# Side-chain changes in a nanobody against a Bacillaceae head-tail connector protein

The target was a head-tail connector protein from Bacillaceae, or possibly one domain of it.

Target sequence: MIKITELDIAFVKNYLRVDFEEDDLFIDMLITASQGFIQTYLNQKFTDFEEVPDELTIPALTLIAHWYENREIKTDRGAHEILYSFSGILDMHRLWQGGAILI

Starting nanobody, numbered sequentially along the chain: EVQLVESGGGVVQPGGSLRLSCAASGFTISDYNGYWYRQAAGIERELIAAIKTNGRTLYVDSVKGRFTISRDNSENTMYLQMNSLRAEDTGLYYCARIPSPDEYYGYEARIIWGQGTLVTVSS

Here is the predicted structure of the unmutated complex.
């Protein structure tokens, strides 16, 4: 499995089944956005890992596909549902910040 | 405060050149991919160029070979050199950056924009 840090335009275009070049710049931007969104969820940077987990790639591709279909990078209900669908895997790599919920 | 301020727009004849500047404050420009967009009247904002943290550049076909994105890390500034300008290049030009993980508000990802600089190409 290609790692989330190794995603490139060619791989993502193949995943999306896009065979034209007009969206290449947008797809590159989506790769960056997906990486940022996953790092936010994990409360960690990829550089914080000794080895970047392979499990991060599919959630990122799913976000990219969602944003590509909507022609917009937006944290909407769909993006939240994607993270929730993968939370069982993603939470294994999550760093808790700020201690417990302060209630 | 994270800010982007565009400058360098103006009126130019077809075939002319302009250099746009995007001054960054509140962050180090070389740590992020930088982007240029433009917006003509009645059209949605169009992503036209990117410079990646590793220095690679990408362009849409309509500007490839005419526009060059670059940055000067010592000035914390990104540039768009526009050559061989055409009437269809007229529009408001914005620089942009994707927010870092720290800047997501309630999981909302918002592109960080400058205020824009106007480029008018007219004979």
């Amino acid at each position: 499995m290609i790692k989330i840090t190794e995603l490139d335009i060619a791989f993502v275009k193949n995943y999306l089944r896009v065979d034209f070049e007009e969206d290449d710049l947008f797809i590159d931007m989506l790769i960056t956005a997906s990486q940022g969104f996953i790092q936010t969820y994990l409360n960690q940077k990829f550089t914080d890992f000794e080895e970047v987990p392979d499990e991060l790639t599919i959630p990122a591709l799913t976000l990219i596909a969602h944003w590509y279909e909507n022609r917009e990078i937006k944290t909407d209900r769909g993006a939240h549902e994607i993270l929730y669908s993968f939370s069982g895997i993603l939470d294994m790599h999550r760093l808790w910040q700020g201690g417990a919920i302060l209630i | 405060e994270v800010q982007l301020v565009e400058s360098g727009g103006g009126v130019v004849q077809p075939g002319g050149s302009l250099r746009l500047s995007c001054a960054a404050s509140g962050f180090t420009i070389s740590d992020y991919n930088g982007y240029w967009y433009r917006q003509a009247a009645g059209i949605e904002r169009e992503l036209i160029a990117a410079i990646k943290t590793n220095g690679r550049t990408l362009y849409v076909d309509s500007v490839k070979g005419r526009f060059t994105i670059s940055r000067d890390n010592s000035e914390n500034t990104m540039y768009l050199q526009m050559n061989s300008l055409r009437a269809e290049d007229t529009g408001l030009y914005y620089c942009a950056r994707i927010p870092s993980p720290d800047e997501y508000y309630g999981y909302e990802a918002r592109i960080i924009w400058g205020q824009g600089t106007l480029v008018t190409v007219s004979s």

All structures and effects described here came from computational assessment of the interface, not from experiment.

## CDR1 and CDR3 near target Thr32 and Thr75

The first design carried N33L in CDR1, and it came out behind the starting nanobody in the prediction. The binder's Asn33 had only grazed target Thr32, yet with leucine there the complex could not be modelled with confidence. So light a contact does not explain the loss, although the small polar amide may have mattered to the shape of the loop. The starting sequence was retained.

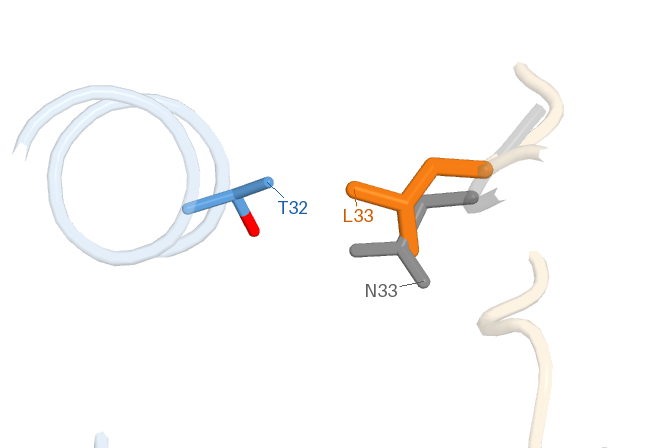
N33L beside target Thr32, with the old side chain in gray, the new one in orange and the target's residues in blue. Here and below, any dashes link polar atoms that lie close in one sampled model; the discussion ignores those that don't recur across predictions.

E108L, in CDR3, was predicted to boost binding. Glutamate and leucine both made only marginal contact with target Thr75, so no new interaction accounted for the gain. One possibility is that an uncharged side chain was easier to bring near the target than a carboxylate, which is costly to strip of water. Leu108 was carried forward.

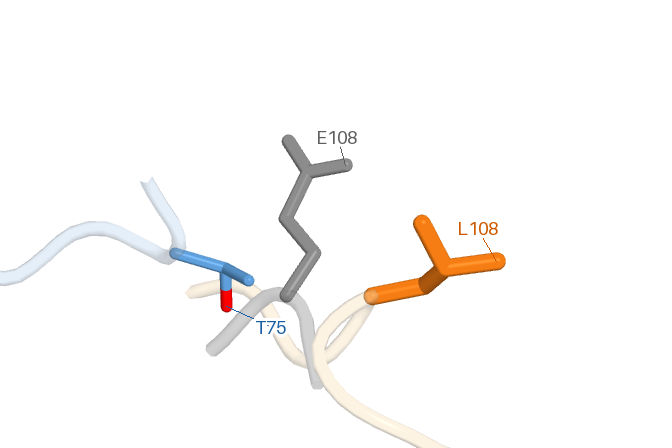
E108L next to target Thr75.

## Along the target's helical surface, from Leu25 to Thr40

The next design combined A50F+P101N and was expected to be a much weaker binder than the best design so far. In CDR2, Ala50 had rested against target Leu25. In CDR3, Pro101 had lain against target Gln39, with a backbone hydrogen bond to Thr40. The variant had no reliable placement on the target. Phenylalanine may have crowded a space suited to a methyl group, or asparagine may have altered the loop, but the two effects could not be separated.

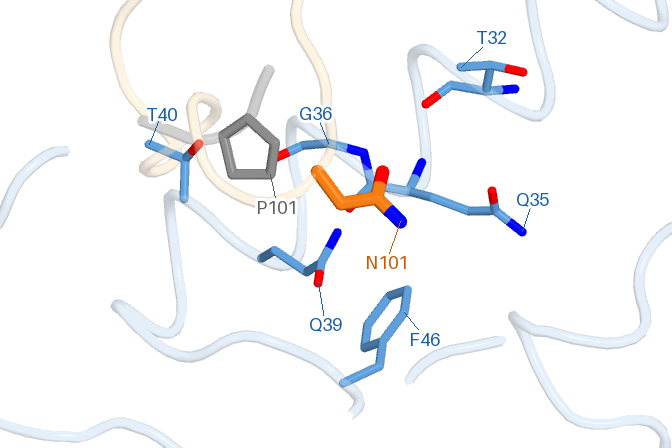
P101N, with the variant laid onto the earlier design's pose, among target residues including Gly36, Gln39 and Thr40.

With I98L in CDR3, the design came out ahead in the prediction. Leucine touched the same target residues as isoleucine had: Met29, Thr32 and Ala33. The two side chains are equal in size and similarly hydrophobic, but leucine branches one carbon farther from the backbone, which may have let it settle more comfortably on this patch. The change was kept alongside Leu108.

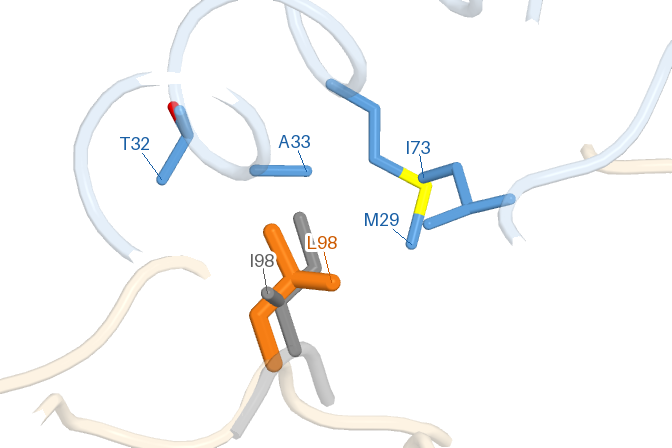
I98L with target Met29, Thr32, Ala33 and Ile73.

L58Q, in CDR2, was computed to be strongly unfavorable. The binder's Leu58 had nestled against target Leu25 and Asp28, and the glutamine variant gave no trustworthy model of the complex. Glutamine replaces a nonpolar tip with an amide that needs hydrogen-bond partners, probably a poor exchange beside a target leucine.

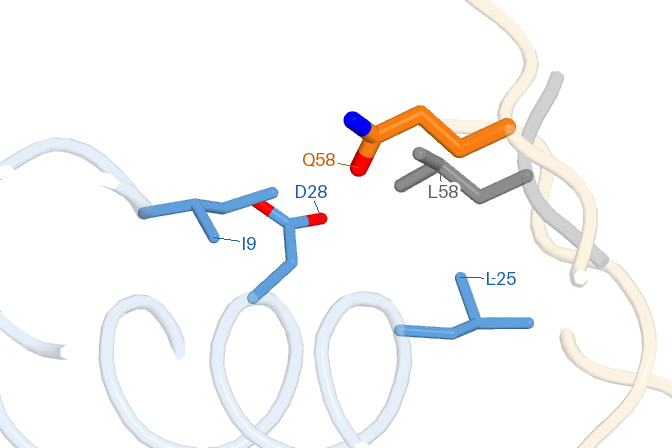
L58Q with target Ile9, Leu25 and Asp28.

The pair L58K+D102M was predicted to diminish binding greatly. It placed a charge where Leu58 had met target Leu25 and Asp28, and it removed the salt bridge from CDR3 Asp102 to target Lys45. A lysine near an aspartate might look attractive, but the binding arrangement became too uncertain to show any such pairing. Either change, or both, could have been responsible.

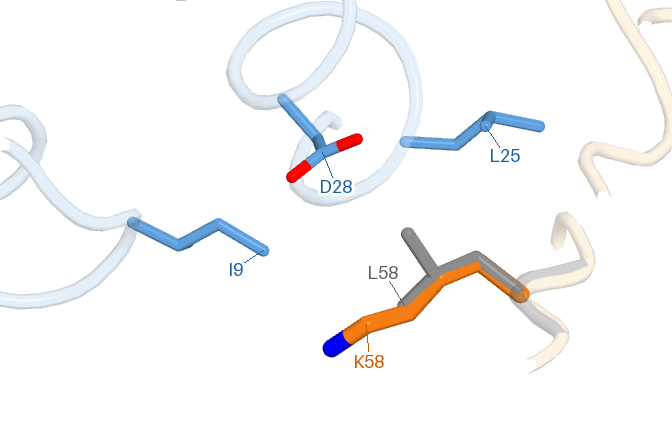
L58K near target Ile9, Leu25 and Asp28, with the variant superimposed on the earlier design's pose.

L58V came out far behind in the prediction. Valine kept the position hydrophobic, yet the leucine's contacts with target Leu25 and Asp28 again gave way to an unresolved binding mode. Valine is shorter and branches next to the backbone, so it may not have reached the target. Together, the variants at position 58 suggested a need for both nonpolar character and sufficient length, and leucine stayed.

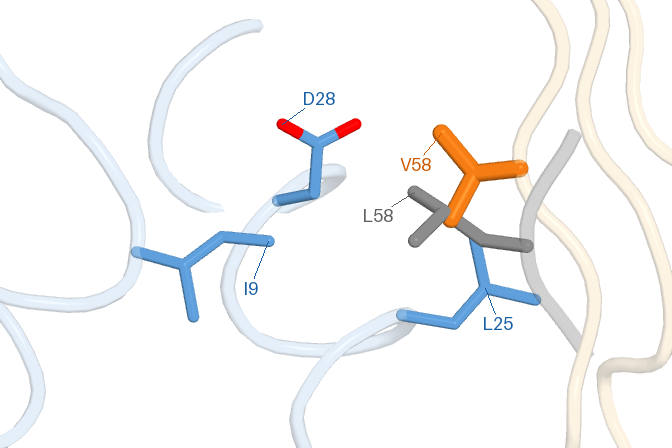
L58V facing target Ile9, Leu25 and Asp28.

## CDR3 near target Trp67, and the edge of CDR2

Two CDR3 changes, P101G+A109L, were together computed to be favorable. Glycine gave up the proline's contact with target Gln39 and only brushed Thr40. Ala109 had lacked a steady partner, whereas Leu109 reached target Trp67 and Ile73 and made a backbone hydrogen bond to Thr75. Nearby, the binder's Tyr107 gained contact with target Thr40 and lost it with His80.

Covering an aromatic and an aliphatic side chain with leucine was a plausible source of the gain, though neither change was tested alone. Both became part of the best design so far.

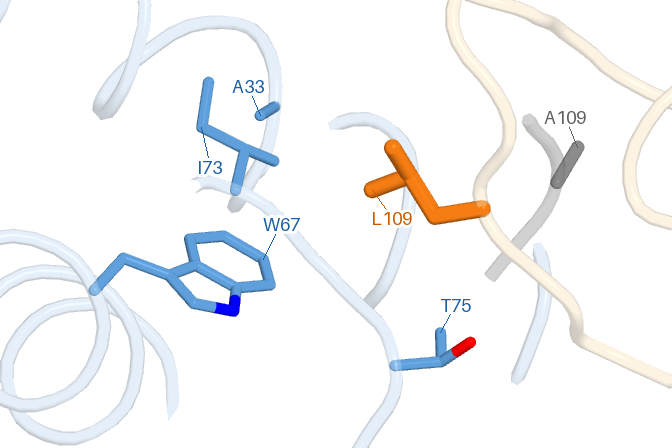
A109L with target Ala33, Trp67, Ile73 and Thr75.

Y59W, in CDR2, left predicted binding about the same. Tyr59 had skimmed target Leu25, and the larger tryptophan did no more. Extra ring surface generally helps only if the target can cover it, and this position seemed too peripheral for that. Tyrosine was retained.

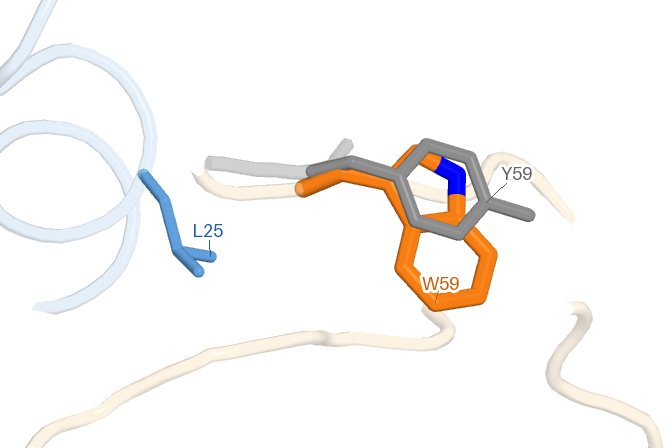
Y59W beside target Leu25.

## Around target Met29

The CDR1 change Y35V was expected to give a far weaker binder. The ring of Tyr35 had lain against target Met29, and with valine the nanobody could not be placed reliably. Methionine's flexible, sulfur-containing side chain pairs well with aromatic rings, and a small branched residue probably could not supply the same surface.

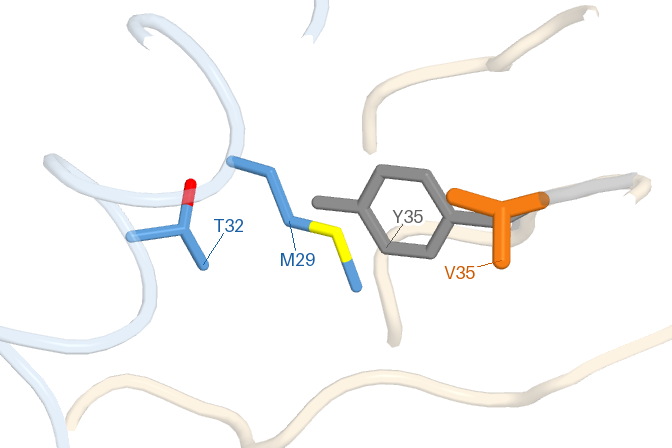
Y35V near target Met29 and Thr32, with the variant laid onto the earlier design's pose.

A design with Y35W+L98I fell far behind the best design so far in the prediction. Trp35 still touched target Met29, and it added contact with Thr32 and a hydrogen bond to Asp28. Ile98 kept the leucine's partners, target Met29, Thr32 and Ala33. Elsewhere, the binder's Val60 met target Leu25, while its Asp61 came close to the like charge of target Glu21. In CDR3, Tyr104, Tyr107 and Leu109 lost their respective contacts with target Gly36, Thr40 and Ile73.

The bulkier ring may have shifted the nanobody, gaining local contacts at the expense of distant ones. However, L98I also undid an earlier favorable change, so tryptophan could not take all the blame. Neither change was kept.

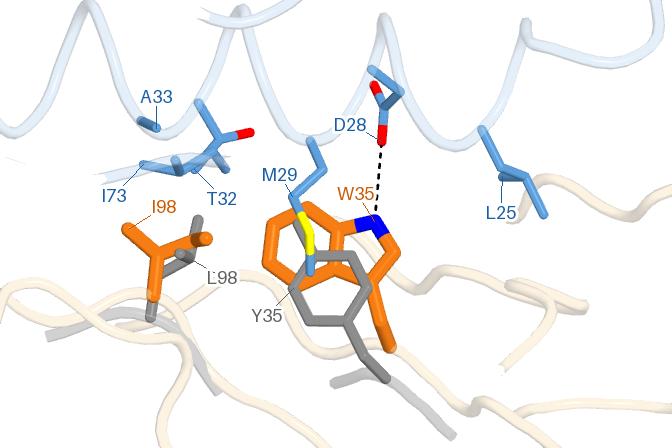
Y35W+L98I among target residues including Asp28, Met29, Thr32 and Ala33.

## CDR3 over target Phe37 and Thr40

Y104L was predicted to diminish binding. The binder's Tyr104 had spread across target Gly36, Phe37 and Thr40, while leucine reached only Thr40. A glycine leaves a shallow spot on a helix that a flat ring can cover, and the shorter leucine apparently could not span it to reach Phe37. Tyr104 remained in place.

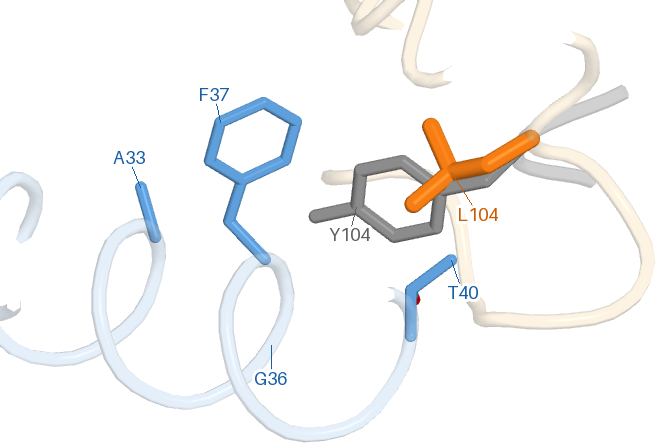
Y104L with target Ala33, Gly36, Phe37 and Thr40.

The design bearing G101P+Y107F was expected to be a stronger binder. Where Gly101 had hardly met target Thr40, the restored proline sat against both Gln39 and Thr40. Tyr107 had contacted target Thr40, Tyr41, Leu102 and Ile103. Phe107 kept Thr40 and Tyr41, exchanged the other two for Phe37, and formed a backbone hydrogen bond to target Thr75.

Proline may have stiffened the loop, and losing the hydroxyl may have let the ring lie in a less polar setting. Their separate contributions were unknown, and both were carried forward.

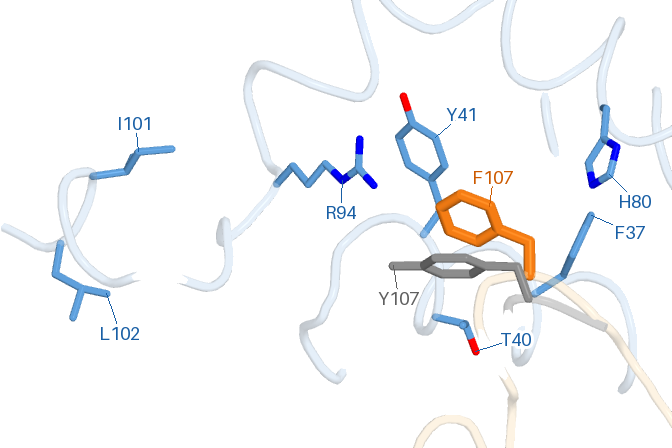
Y107F among target residues including Phe37, Thr40, Tyr41 and Leu102.

## Around target Asp28 and Met29

Y35I+I111N was computed to be highly unfavorable. Both binder residues had faced target Met29, Tyr35 closely and CDR3 Ile111 only lightly, and no dependable complex emerged once they were replaced. The pair removed an aromatic ring and introduced a polar amide beside the same methionine, either of which could have spoiled its nonpolar surroundings.

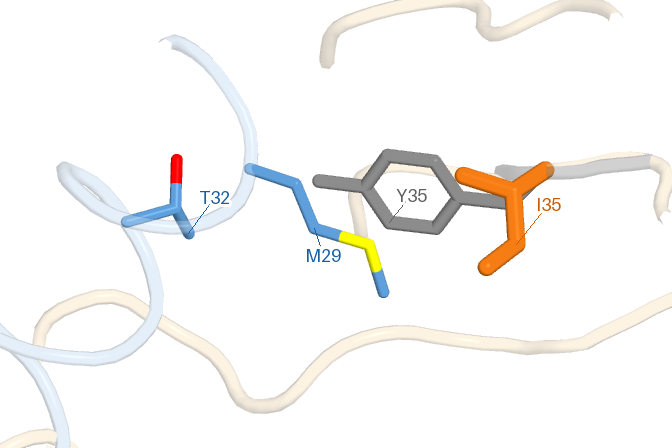
Y35I near target Met29 and Thr32, with the variant overlaid on the earlier design's pose.

K52A, in CDR2, came out far behind in the prediction. Lys52 had lain along target Asp28 and formed a salt bridge with it. Alanine has neither the reach nor the charge to do so, and the variant's position on the target was uncertain. Because this was a single change, it pointed directly to the lysine, although it did not distinguish the value of its charge from that of its length.

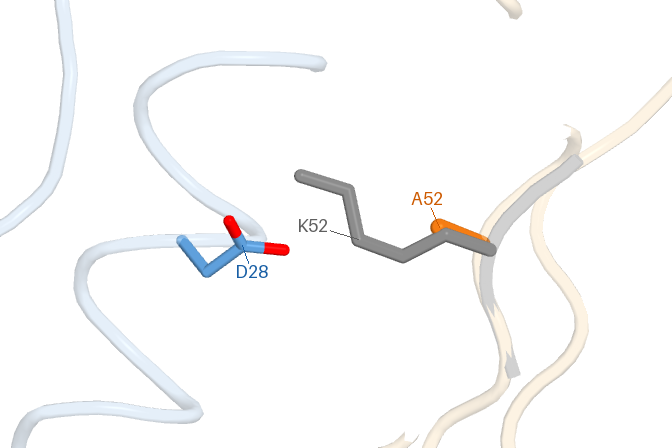
K52A opposite target Asp28, with the variant laid onto the earlier design's pose.

Combining Y35F+P101Y was predicted to diminish binding sharply. Tyr35 had contacted target Met29, and Pro101 had contacted target Gln39 and Thr40, but the new model was too doubtful to read contacts from. Phenylalanine lacks only the tyrosine hydroxyl, whereas the change at 101 added bulk and released a backbone constraint. It would be tempting to blame the larger alteration, but every design that replaced Tyr35 had fared badly. The best design so far was unchanged.

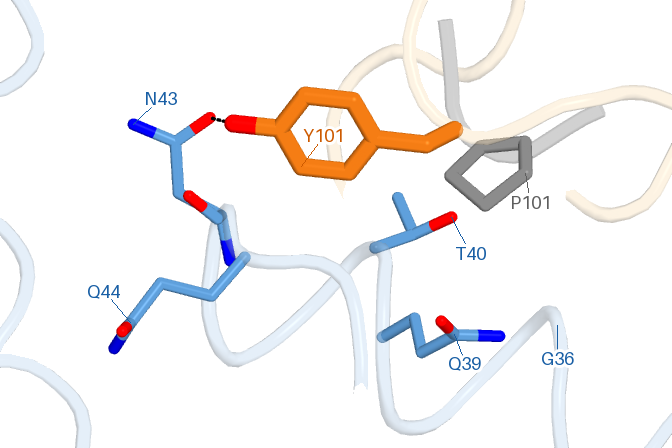
P101Y with target Gly36, Gln39, Thr40, Asn43 and Gln44.

## The target's Phe37, Trp67 and Ile73 patch, and the rim by Leu25

With Y104L+L109I in CDR3, the nanobody was expected to be a much weaker binder. Leu104 kept the tyrosine's contact with target Thr40 but lost Phe37. Ile109 preserved the contacts with target Trp67 and Ile73 and the backbone hydrogen bond to Thr75, and it also pressed against Phe37 and Thr75. Touching more residues therefore did not guarantee a better result. Y104L had already been unfavorable alone in an earlier background, but the contacts did not explain the size of this loss. Both changes were dropped.

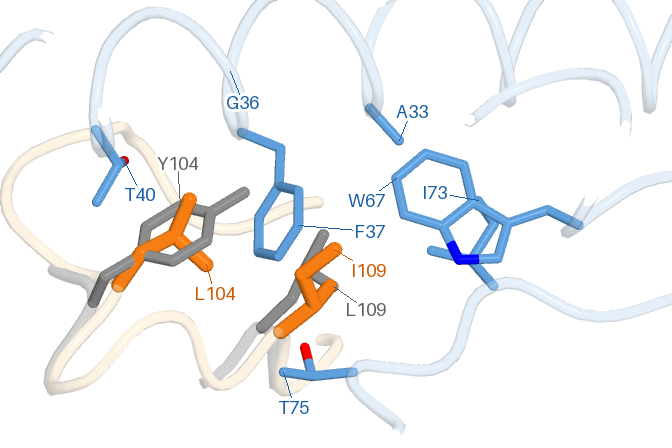
Y104L+L109I among target residues including Phe37, Thr40, Trp67, Ile73 and Thr75.

Y59L, in CDR2, was computed to be roughly neutral. The tyrosine's faint contact with target Leu25 disappeared, and leucine found no consistent partner. With both a larger and a smaller side chain tolerated, position 59 appeared to contribute little, in sharp contrast to its neighbor Leu58. The change was not adopted.

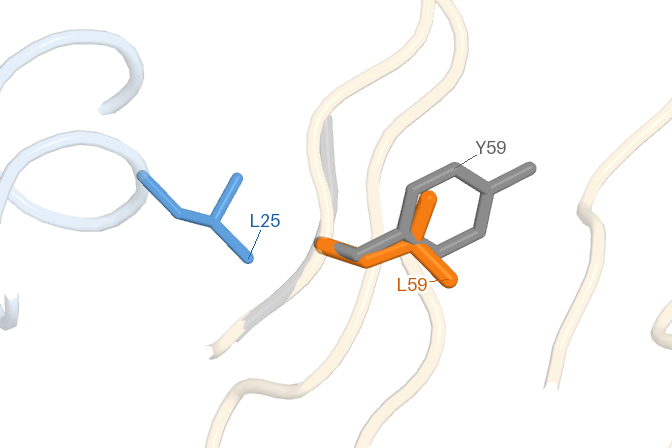
Y59L beside target Leu25.

L109W, in CDR3, was predicted to boost binding and was kept. Tryptophan retained the leucine's contacts with target Trp67 and Ile73 and its backbone hydrogen bond to Thr75, while extending over Ala33, Gly36, Phe37 and Thr40. The binder's Ile111 also closed in on target Met29. In exchange, the binder's Tyr104 left target Phe37 and Thr40, and its Phe107 left Thr40. The broad indole ring seemed to take over surface that those residues had covered, joining it to the Trp67 patch with a single side chain.

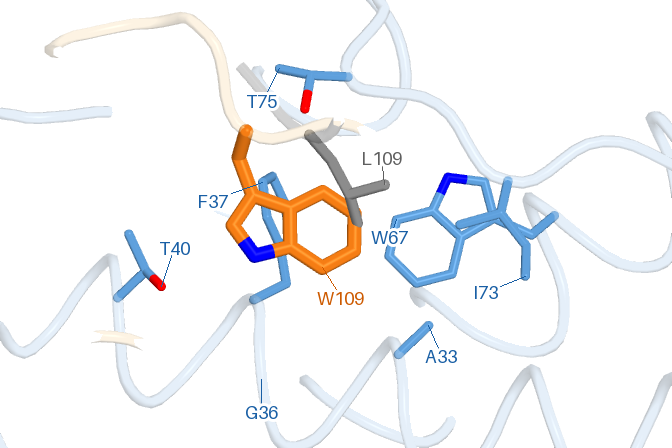
L109W with target Ala33, Gly36, Phe37, Thr40, Trp67, Ile73 and Thr75.

## The interface as a whole

The best design overall differed from the start by I98L+Y107F+E108L+A109W. It came out far ahead of the starting nanobody in the prediction, and its interface was modelled with confidence.

Its sequence: EVQLVESGGGVVQPGGSLRLSCAASGFTISDYNGYWYRQAAGIERELIAAIKTNGRTLYVDSVKGRFTISRDNSENTMYLQMNSLRAEDTGLYYCARLPSPDEYYGFLWRIIWGQGTLVTVSS

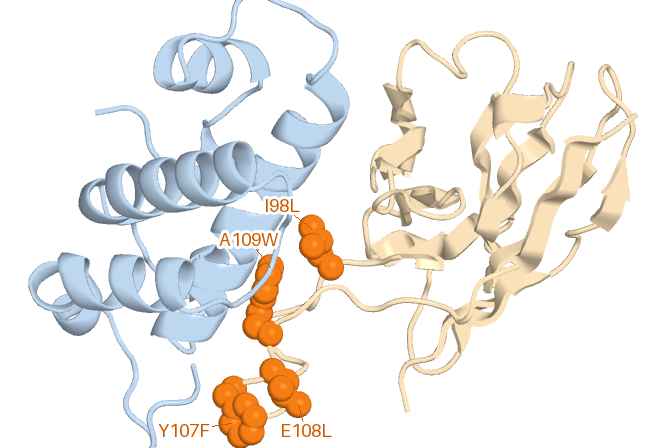
The whole final complex, with the target in pale blue, the binder in pale orange and the side chains that differ from the start as orange spheres.

The predictions favored a binder that covered the target's helical surface with well-fitted nonpolar side chains. Target Met29 was surrounded by the binder's Tyr35, Leu98 and Ile111, along with the untested framework residues Tyr37 and Leu47. Tyrosine was preferred at 35, leucine over isoleucine at 98, and leucine at 58, against target Leu25 and Asp28. Beside this patch, the long, positive Lys52 paired with target Asp28. The binder's Asp102 formed another salt bridge, with target Lys45, though its value was never isolated.

In CDR3, the predictions favored a large aromatic residue at 109, spanning target Phe37, Trp67 and Ile73, and leucine over glutamate at 108. Pro101 and Phe107 were favored as a pair, with the proline ending up against target Gln39 and the backbone of Phe107 hydrogen-bonded to that of target Leu102. Position 59 was permissive, while the binder's Asp61 remained near the like charge of target Glu22, a possible liability that was not tested.

The changes to avoid, by these predictions, were a shorter or polar residue at 58, loss of the lysine at 52, replacement of Tyr35, and leucine at 33 or, in the backgrounds tried, at 104.